# Editing a minibinder against a DAGKc domain-containing protein

The target is a DAGKc domain-containing protein from Hyphomonadaceae.

Target sequence: MKFSVIVNTRSGSVPDNGDVLISEELTGLGHEFDIYSVEGADLEDVWKQQDLTGCDGIIVWGGDGTISFVLSHACRADIPVLPLPGGTMNLLPKHIHGNDCEWRDCLSNALENRQTKSLAGMQIEDQMCYVGVLIGRLTRLAHSREHLRTGAVGSAVETLVGNDVLNLKTRLEVQGEDENWDATALGIFVPEDDTPGLDIASIDPDNLAQLVEMSVESLIGNWKTANGVEHRTVREIDIATKDDKPVSVTLDGEPRELKSPFSIAFRPEAATVWSARN

Starting binder: MRTTLNIDDAYLAANNITIRVEIEDEKVTVFEVQQKDGKTYRHRYTFKRFPDGSLMLLHILGH

Structure prediction before any mutation:
Amino acid sequence: MKFSVIVNTRSGSVPDNGDVLISEELTGLGHEFDIYSVEGADLEDVWKQQDLTGCDGIIVWGGDGTISFVLSHACRADIPVLPLPGGTMNLLPKHIHGNDCEWRDCLSNALENRQTKSLAGMQIEDQMCYVGVLIGRLTRLAHSREHLRTGAVGSAVETLVGNDVLNLKTRLEVQGEDENWDATALGIFVPEDDTPGLDIASIDPDNLAQLVEMSVESLIGNWKTANGVEHRTVREIDIATKDDKPVSVTLDGEPRELKSPFSIAFRPEAATVWSARN
Amino acid sequence: MRTTLNIDDAYLAANNITIRVEIEDEKVTVFEVQQKDGKTYRHRYTFKRFPDGSLMLLHILGH
């Protein structure tokens, strides 16, 4: 097969020579390739530079932000994607390949099986998310851990001490298909199975302290079994803050700020991927 | 990451590797052909060249 390959060498777990390493693996597997090395913010330029003529798919090795960018652009180009774990959280590769995804094993197993599958997602404004969204207080925890991970110790300490980590002032009005409700924080997740809808977790303020020490990664992996979380399944919801202020969110682990109001809609066919799973 | 291009003729000969280097202002292209186990492998490496002479690998084509 022939692949266009995007390698973000600035990603947390991609080796400095990751572009050379993946070229050696693809050569040994008998595939043709066109590898583009990127250093963070130049993704749009690299996307435009690609020659996708005669390509069977795109391989992307990077963090969740790099993978999400490629998934959304490849969907519009109707081309399958093989994502490889190259970040610290690796939410998308774990969602697609399983929790024990090593990049060489994911590459060889996914391409040996030669099987593509549909990947569900959720549309939020003009963006696509493939794993999960956290809204409200949960996003502050993700920001604090990101500062620790990047070695920004001073910023992480300031975030933990100088912020109202347990601030419950943000109130969310959620308008679902059959009911409306209020929440202080929301988790919204794409199911790993064939469930035709989004899994929505509303968090009780009294149990929020139990979640303060959880990573975004652990929360996404365990939210279905967490105590004090009310669960709903919907295909579409509208969310507004009661004060019409913007709200902090994480989109597949990436911090963002969204203007109120906004909509979230399930997309059963948001991308086509190779998976190391059977 | 920035690097330098070091050519070791003994290594190339030992591994049946032939290279050709093209330099055009801020771009260095290395064309590599290797014969191994009765197969021919072709790689093209494209680097950005900085004023200090260091290189940054941008692109690898393999067929």

All structures and outcomes here are computed predictions, untested by experiment.

## Round 1: p.Thr3Tyr

Binder Thr3 sits in a loop and makes no lasting contact with the target. What does p.Thr3Tyr do?

Result: Predicted affinity increases, and this variant becomes the incumbent, the design on which further edits are made. Tyr3 brushes target Asp16, Asn17, Asp19 and Val20, while binder Met1 gains packing against target Asn17. The larger side chain may help settle the binder's N-terminus on this patch.

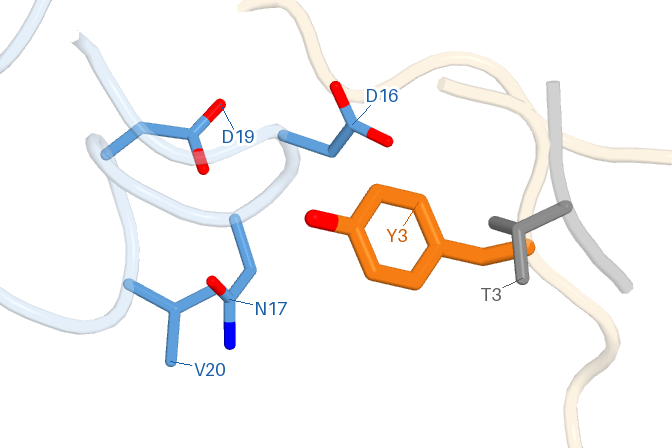
The p.Thr3Tyr edit, with the old side chain in gray, the new one in orange, and target Asp16, Asn17, Asp19 and Val20 in blue. The close-ups each come from a single predicted structure, whose polar contacts are dashed; some don't hold up in repeat predictions, and the text doesn't count them.

## Round 2: p.Tyr3Met + p.His63Phe

Binder Tyr3 grazes the patch around target Asp19, and His63, at the end of the binder's fourth strand, rests on target Glu32. How does p.Tyr3Met + p.His63Phe compare with the incumbent?

Result: The pair ranks far worse, and no reliable bound arrangement emerges. Losing the tyrosine ring or putting a nonpolar ring beside an acid could each contribute, but their effects cannot be separated.

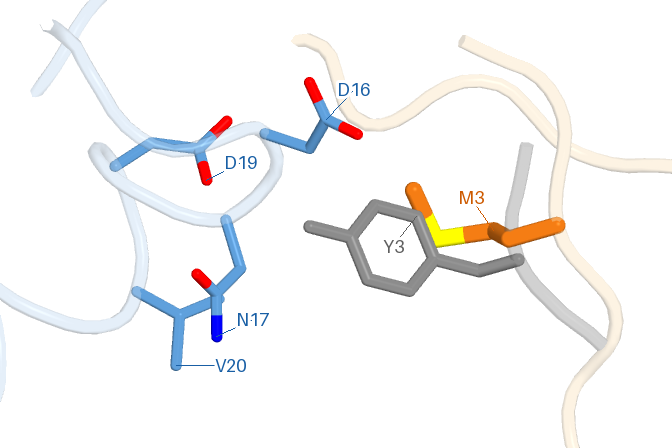
The p.Tyr3Met edit overlaid on the earlier design's pose, with target Asp16, Asn17, Asp19 and Val20.

## Round 3: p.Leu57Phe

Leu57, in the binder's fourth strand, lies against Asp19 in a target helix. What follows from p.Leu57Phe?

Result: Computed binding goes down sharply, and the binder's placement becomes uncertain. Both side chains are hydrophobic, so the difficulty is probably the size or shape of the ring.

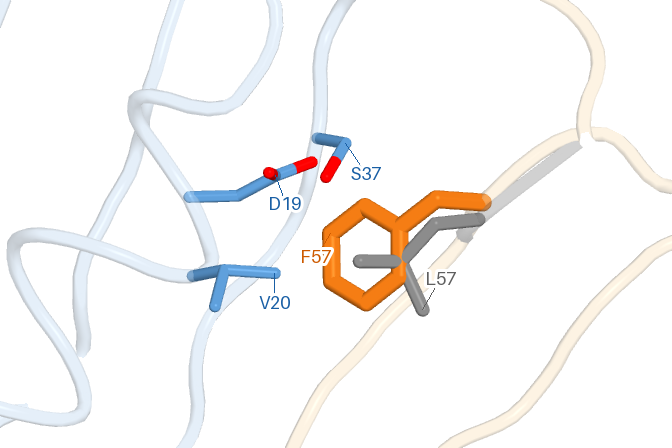
The p.Leu57Phe edit superimposed on the earlier pose, near target Asp19, Val20 and Ser37.

## Round 4: p.His43Gln

From the binder's third strand, His43 hydrogen-bonds to target Thr27 and packs against both Thr27 and Phe33. What is the effect of p.His43Gln?

Result: The edit is predicted to weaken binding greatly, leaving no trustworthy model of the complex. Glutamine can also form hydrogen bonds, which suggests that histidine's flat ring or its particular bonding geometry matters here.

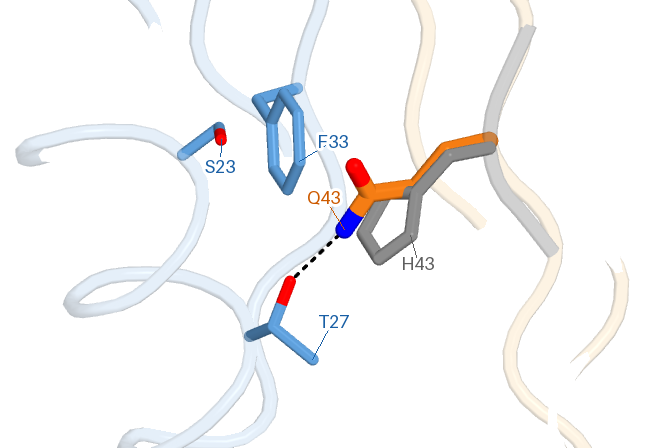
The p.His43Gln edit with target Ser23, Thr27 and Phe33.

## Round 5: p.Leu57Lys + p.Ile60Trp

Binder Leu57 touches target Asp19. Along the same strand, Ile60 nestles among target Asp19, Val20, Ser23, Phe33 and Ile35, pairing its backbone with that of Ile35. How does p.Leu57Lys + p.Ile60Trp fare?

Result: Predicted affinity decreases steeply, and the binder cannot be placed with confidence. Tryptophan may be too bulky for the space between the target's helix and strand, though the lysine could also be responsible.

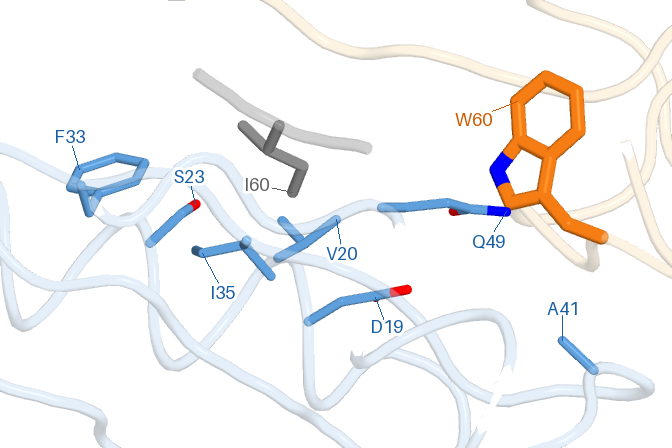
The p.Ile60Trp edit laid over the earlier pose, with target Asp19, Val20, Ser23, Phe33, Ile35, Ala41 and Gln49.

## Round 6: p.Gly62Leu

Gly62, in the binder's fourth strand, forms a main-chain hydrogen bond with target Phe33. What happens when p.Gly62Leu gives it a side chain?

Result: The modelled interface deteriorates severely, with no dependable structure to inspect. One possibility is that a side chain here crowds the nearby target helix and strains the strand pairing.

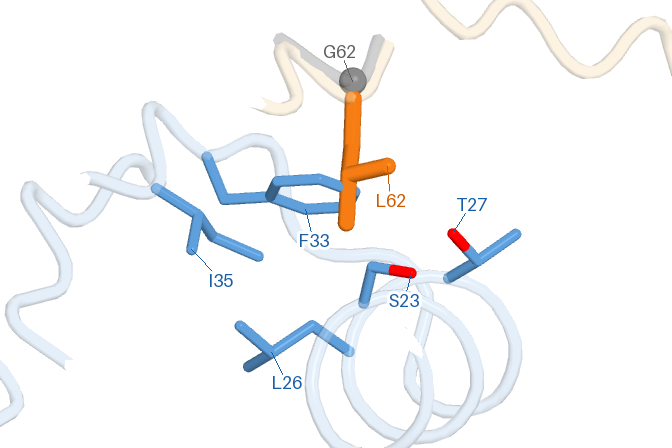
The p.Gly62Leu edit mapped onto the earlier pose, beside target Ser23, Leu26, Thr27, Phe33 and Ile35.

## Round 7: p.Ile60Tyr + p.Gly62Trp

Binder Ile60 and Gly62 pair with the backbones of target Ile35 and Phe33, and Ile60 also reaches the target helix. What comes of placing rings at both with p.Ile60Tyr + p.Gly62Trp?

Result: This variant ranks far worse and has no convincing binding mode. The added bulk plausibly holds the paired strands apart, although neither edit can be singled out.

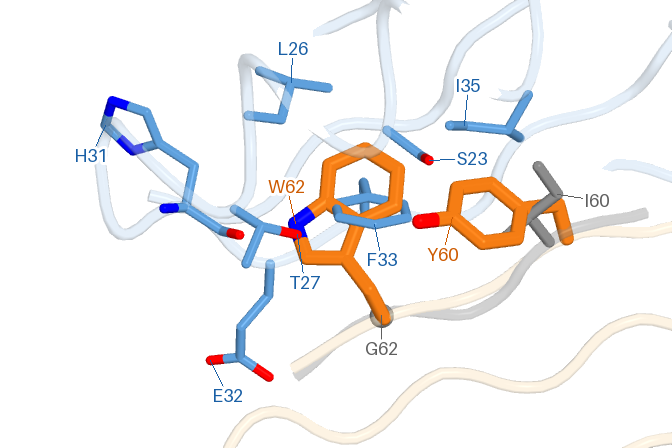
The p.Ile60Tyr + p.Gly62Trp edits overlaid on the earlier pose, with target Ser23, Leu26, Thr27, His31, Glu32, Phe33 and Ile35.

## Round 8: p.Leu61Arg

Leu61, in the binder's fourth strand, leans on Asp34 of the adjoining target strand. What does p.Leu61Arg change?

Result: Computed binding goes up substantially, and Arg61 joins Tyr3 in the new incumbent. Arginine keeps the packing against target Asp34 and adds a salt bridge to it. The gain likely comes from giving that negative charge a positive partner, which leucine cannot supply.

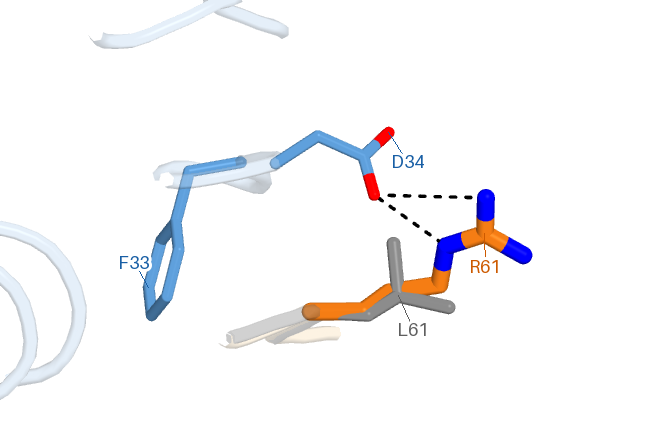
The p.Leu61Arg edit beside target Phe33 and Asp34.

## Round 9: p.Met56Leu

In the incumbent, Met56 of the binder's fourth strand only skims Glu39 in a target loop. How does p.Met56Leu compare?

Result: Predicted affinity is essentially unchanged, so the incumbent keeps Met56. Leucine sits more firmly against target Glu39, but nonpolar contact with a charged loop residue appears to add little.

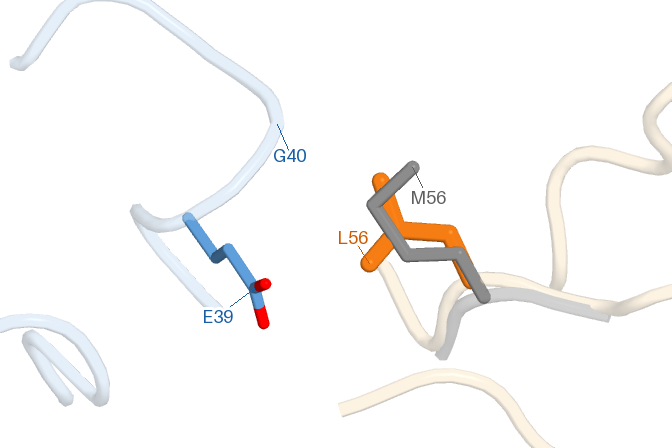
The p.Met56Leu edit with target Glu39 and Gly40.

## Round 10: p.Met1Gly + p.Ile60Lys

Met1, in the binder's N-terminal loop, rests on target Asp16 and Asn17 and makes a backbone hydrogen bond to Glu39. Binder Ile60 lies between the target's helix and strand. What does p.Met1Gly + p.Ile60Lys do?

Result: Together the edits are predicted to weaken binding greatly, and the complex has no reliable geometry. Glycine removes a packing side chain, while lysine brings charge to a largely hydrophobic spot. Either or both could explain the loss.

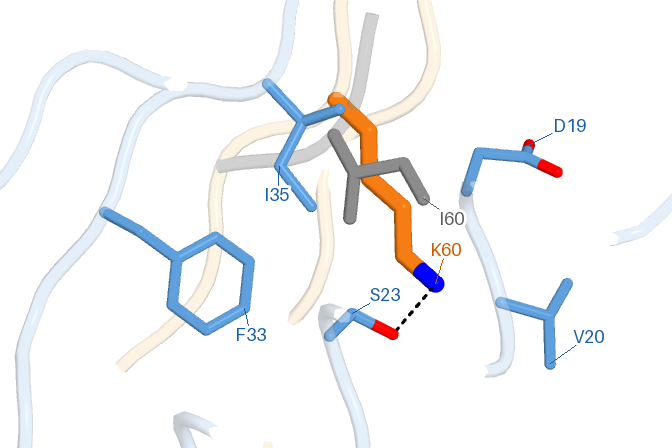
The p.Ile60Lys edit among target Asp19, Val20, Ser23, Phe33 and Ile35.

## Round 11: p.Leu57Tyr

Binder Leu57 still lies against target Asp19. What happens with p.Leu57Tyr, which introduces a ring bearing a hydroxyl?

Result: Computed binding goes down by a wide margin, and the bound position is uncertain. Since phenylalanine behaves similarly in round 3, this site seems poorly suited to an aromatic ring, with or without a hydrogen-bond donor.

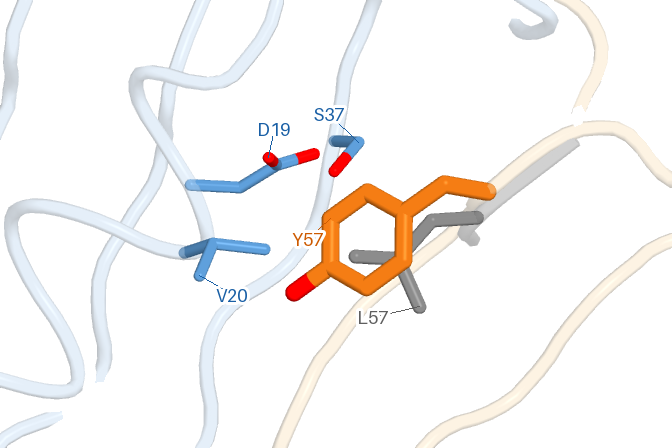
The p.Leu57Tyr edit superimposed on the earlier pose, with target Asp19, Val20 and Ser37.

## Round 12: p.Ile60Val

Binder Ile60 spans the target's helix (Asp19, Val20, Ser23) and strand (Phe33, Ile35). What is the effect of removing one carbon with p.Ile60Val?

Result: Predicted affinity decreases. Val60 retains the strand contacts and backbone pairing but no longer reaches the helix. Binder Tyr3 now packs against target Asn17 and Val20 and hydrogen-bonds to Asp19, apparently without making up for the lost packing.

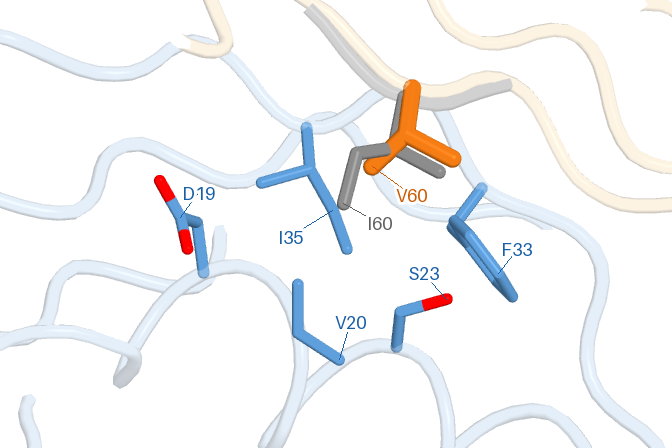
The p.Ile60Val edit with target Asp19, Val20, Ser23, Phe33 and Ile35.

## Round 13: p.His43Ala

Binder His43 contacts target Thr27 and Phe33, with a hydrogen bond to the threonine. How does p.His43Ala fare?

Result: The modelled interface deteriorates. Ala43 has no persistent contact with the target, supporting the idea that histidine's ring and hydrogen bond are useful. The loss is milder than with glutamine, but the incumbent now carries Arg61, so the two edits are not directly comparable.

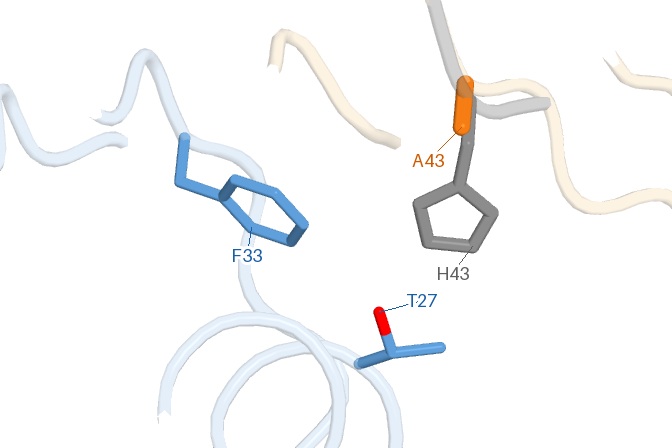
The p.His43Ala edit with target Thr27 and Phe33.

## Round 14: p.Gly62Tyr

Binder Gly62 meets target Phe33 through backbone pairing alone. What follows from p.Gly62Tyr?

Result: The variant ranks worse, and Gly62 stays. Tyr62 preserves the pairing and adds packing against target Thr27, His31 and Phe33, but binder His43 loses its contact with Phe33. As with leucine, a side chain here may cost more through crowding than it gains in contact.

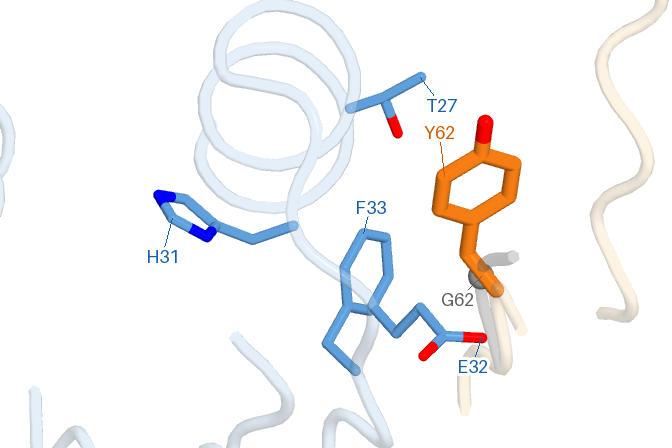
The p.Gly62Tyr edit near target Thr27, His31, Glu32 and Phe33.

## Round 15: p.Asp25Pro + p.His63Ser

Binder Asp25 occupies a loop with no sustained target contact, and binder His63 now only grazes target Glu32. What does p.Asp25Pro + p.His63Ser do?

Result: The pair is predicted to strengthen binding, and both edits are kept. Pro25 still has no steady partner on the target and Ser63 still only grazes Glu32, so the contacts do not explain the gain. Proline might stiffen the loop, or removing a negative charge might suit this acidic target, but neither edit is tested alone.

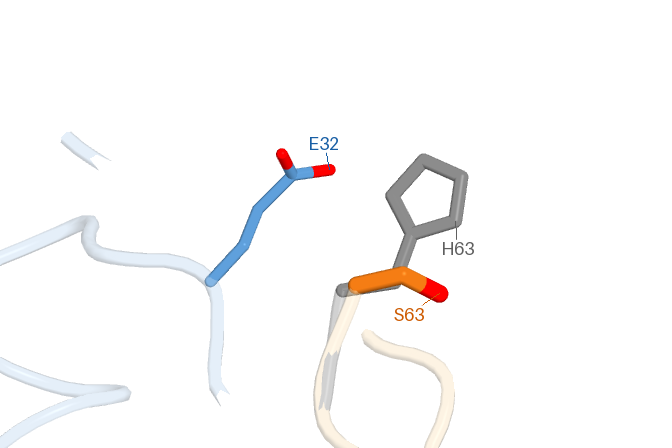
The p.His63Ser edit beside target Glu32.

## Which design ranks highest?

The best design in the series carries p.Thr3Tyr + p.Asp25Pro + p.Leu61Arg + p.His63Ser. It ranks far better than the start, and its interface is predicted with confidence.

Final binder: MRYTLNIDDAYLAANNITIRVEIEPEKVTVFEVQQKDGKTYRHRYTFKRFPDGSLMLLHIRGS

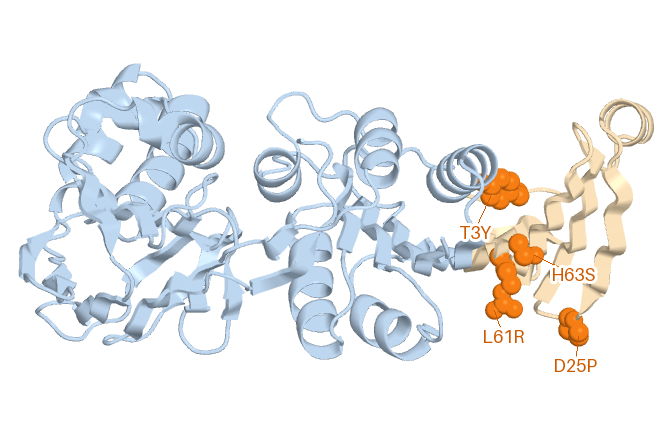
The whole final complex, with the target in pale blue, the binder in pale orange and side chains that differ from the start as orange spheres.

## What does this target want from a binder?

The predictions favor a strand that pairs with the target's own, joining the backbones of binder Leu58, Ile60 and Gly62 to target Ser37, Ile35 and Phe33. At binder position 60 they favor isoleucine, a hydrophobic side chain long enough to reach the target helix. At 61, positively charged arginine opposite target Asp34 gives the largest predicted gain. Leucine at 57, glycine at 62 and histidine at 43 outrank every replacement tried.

Around this core, binder His59 hydrogen-bonds to target Asp34 and rests on Tyr36, binder Tyr41 meets target Thr27, and binder Met1 covers target Asp16 and Asn17, though no round isolates their value. Tyrosine ranks above threonine at binder position 3, despite having no firm contact in the final model.

The predictions argue against aromatic rings at binder position 57, bulky side chains at 62, shortening Ile60 and giving up the ring of His43. Aromatic residues or lysine at 60 also look unfavorable, though they appear only alongside other edits. Overall, the models favor keeping the close fit against the target's helix and strand while matching its Asp34 with a positive charge.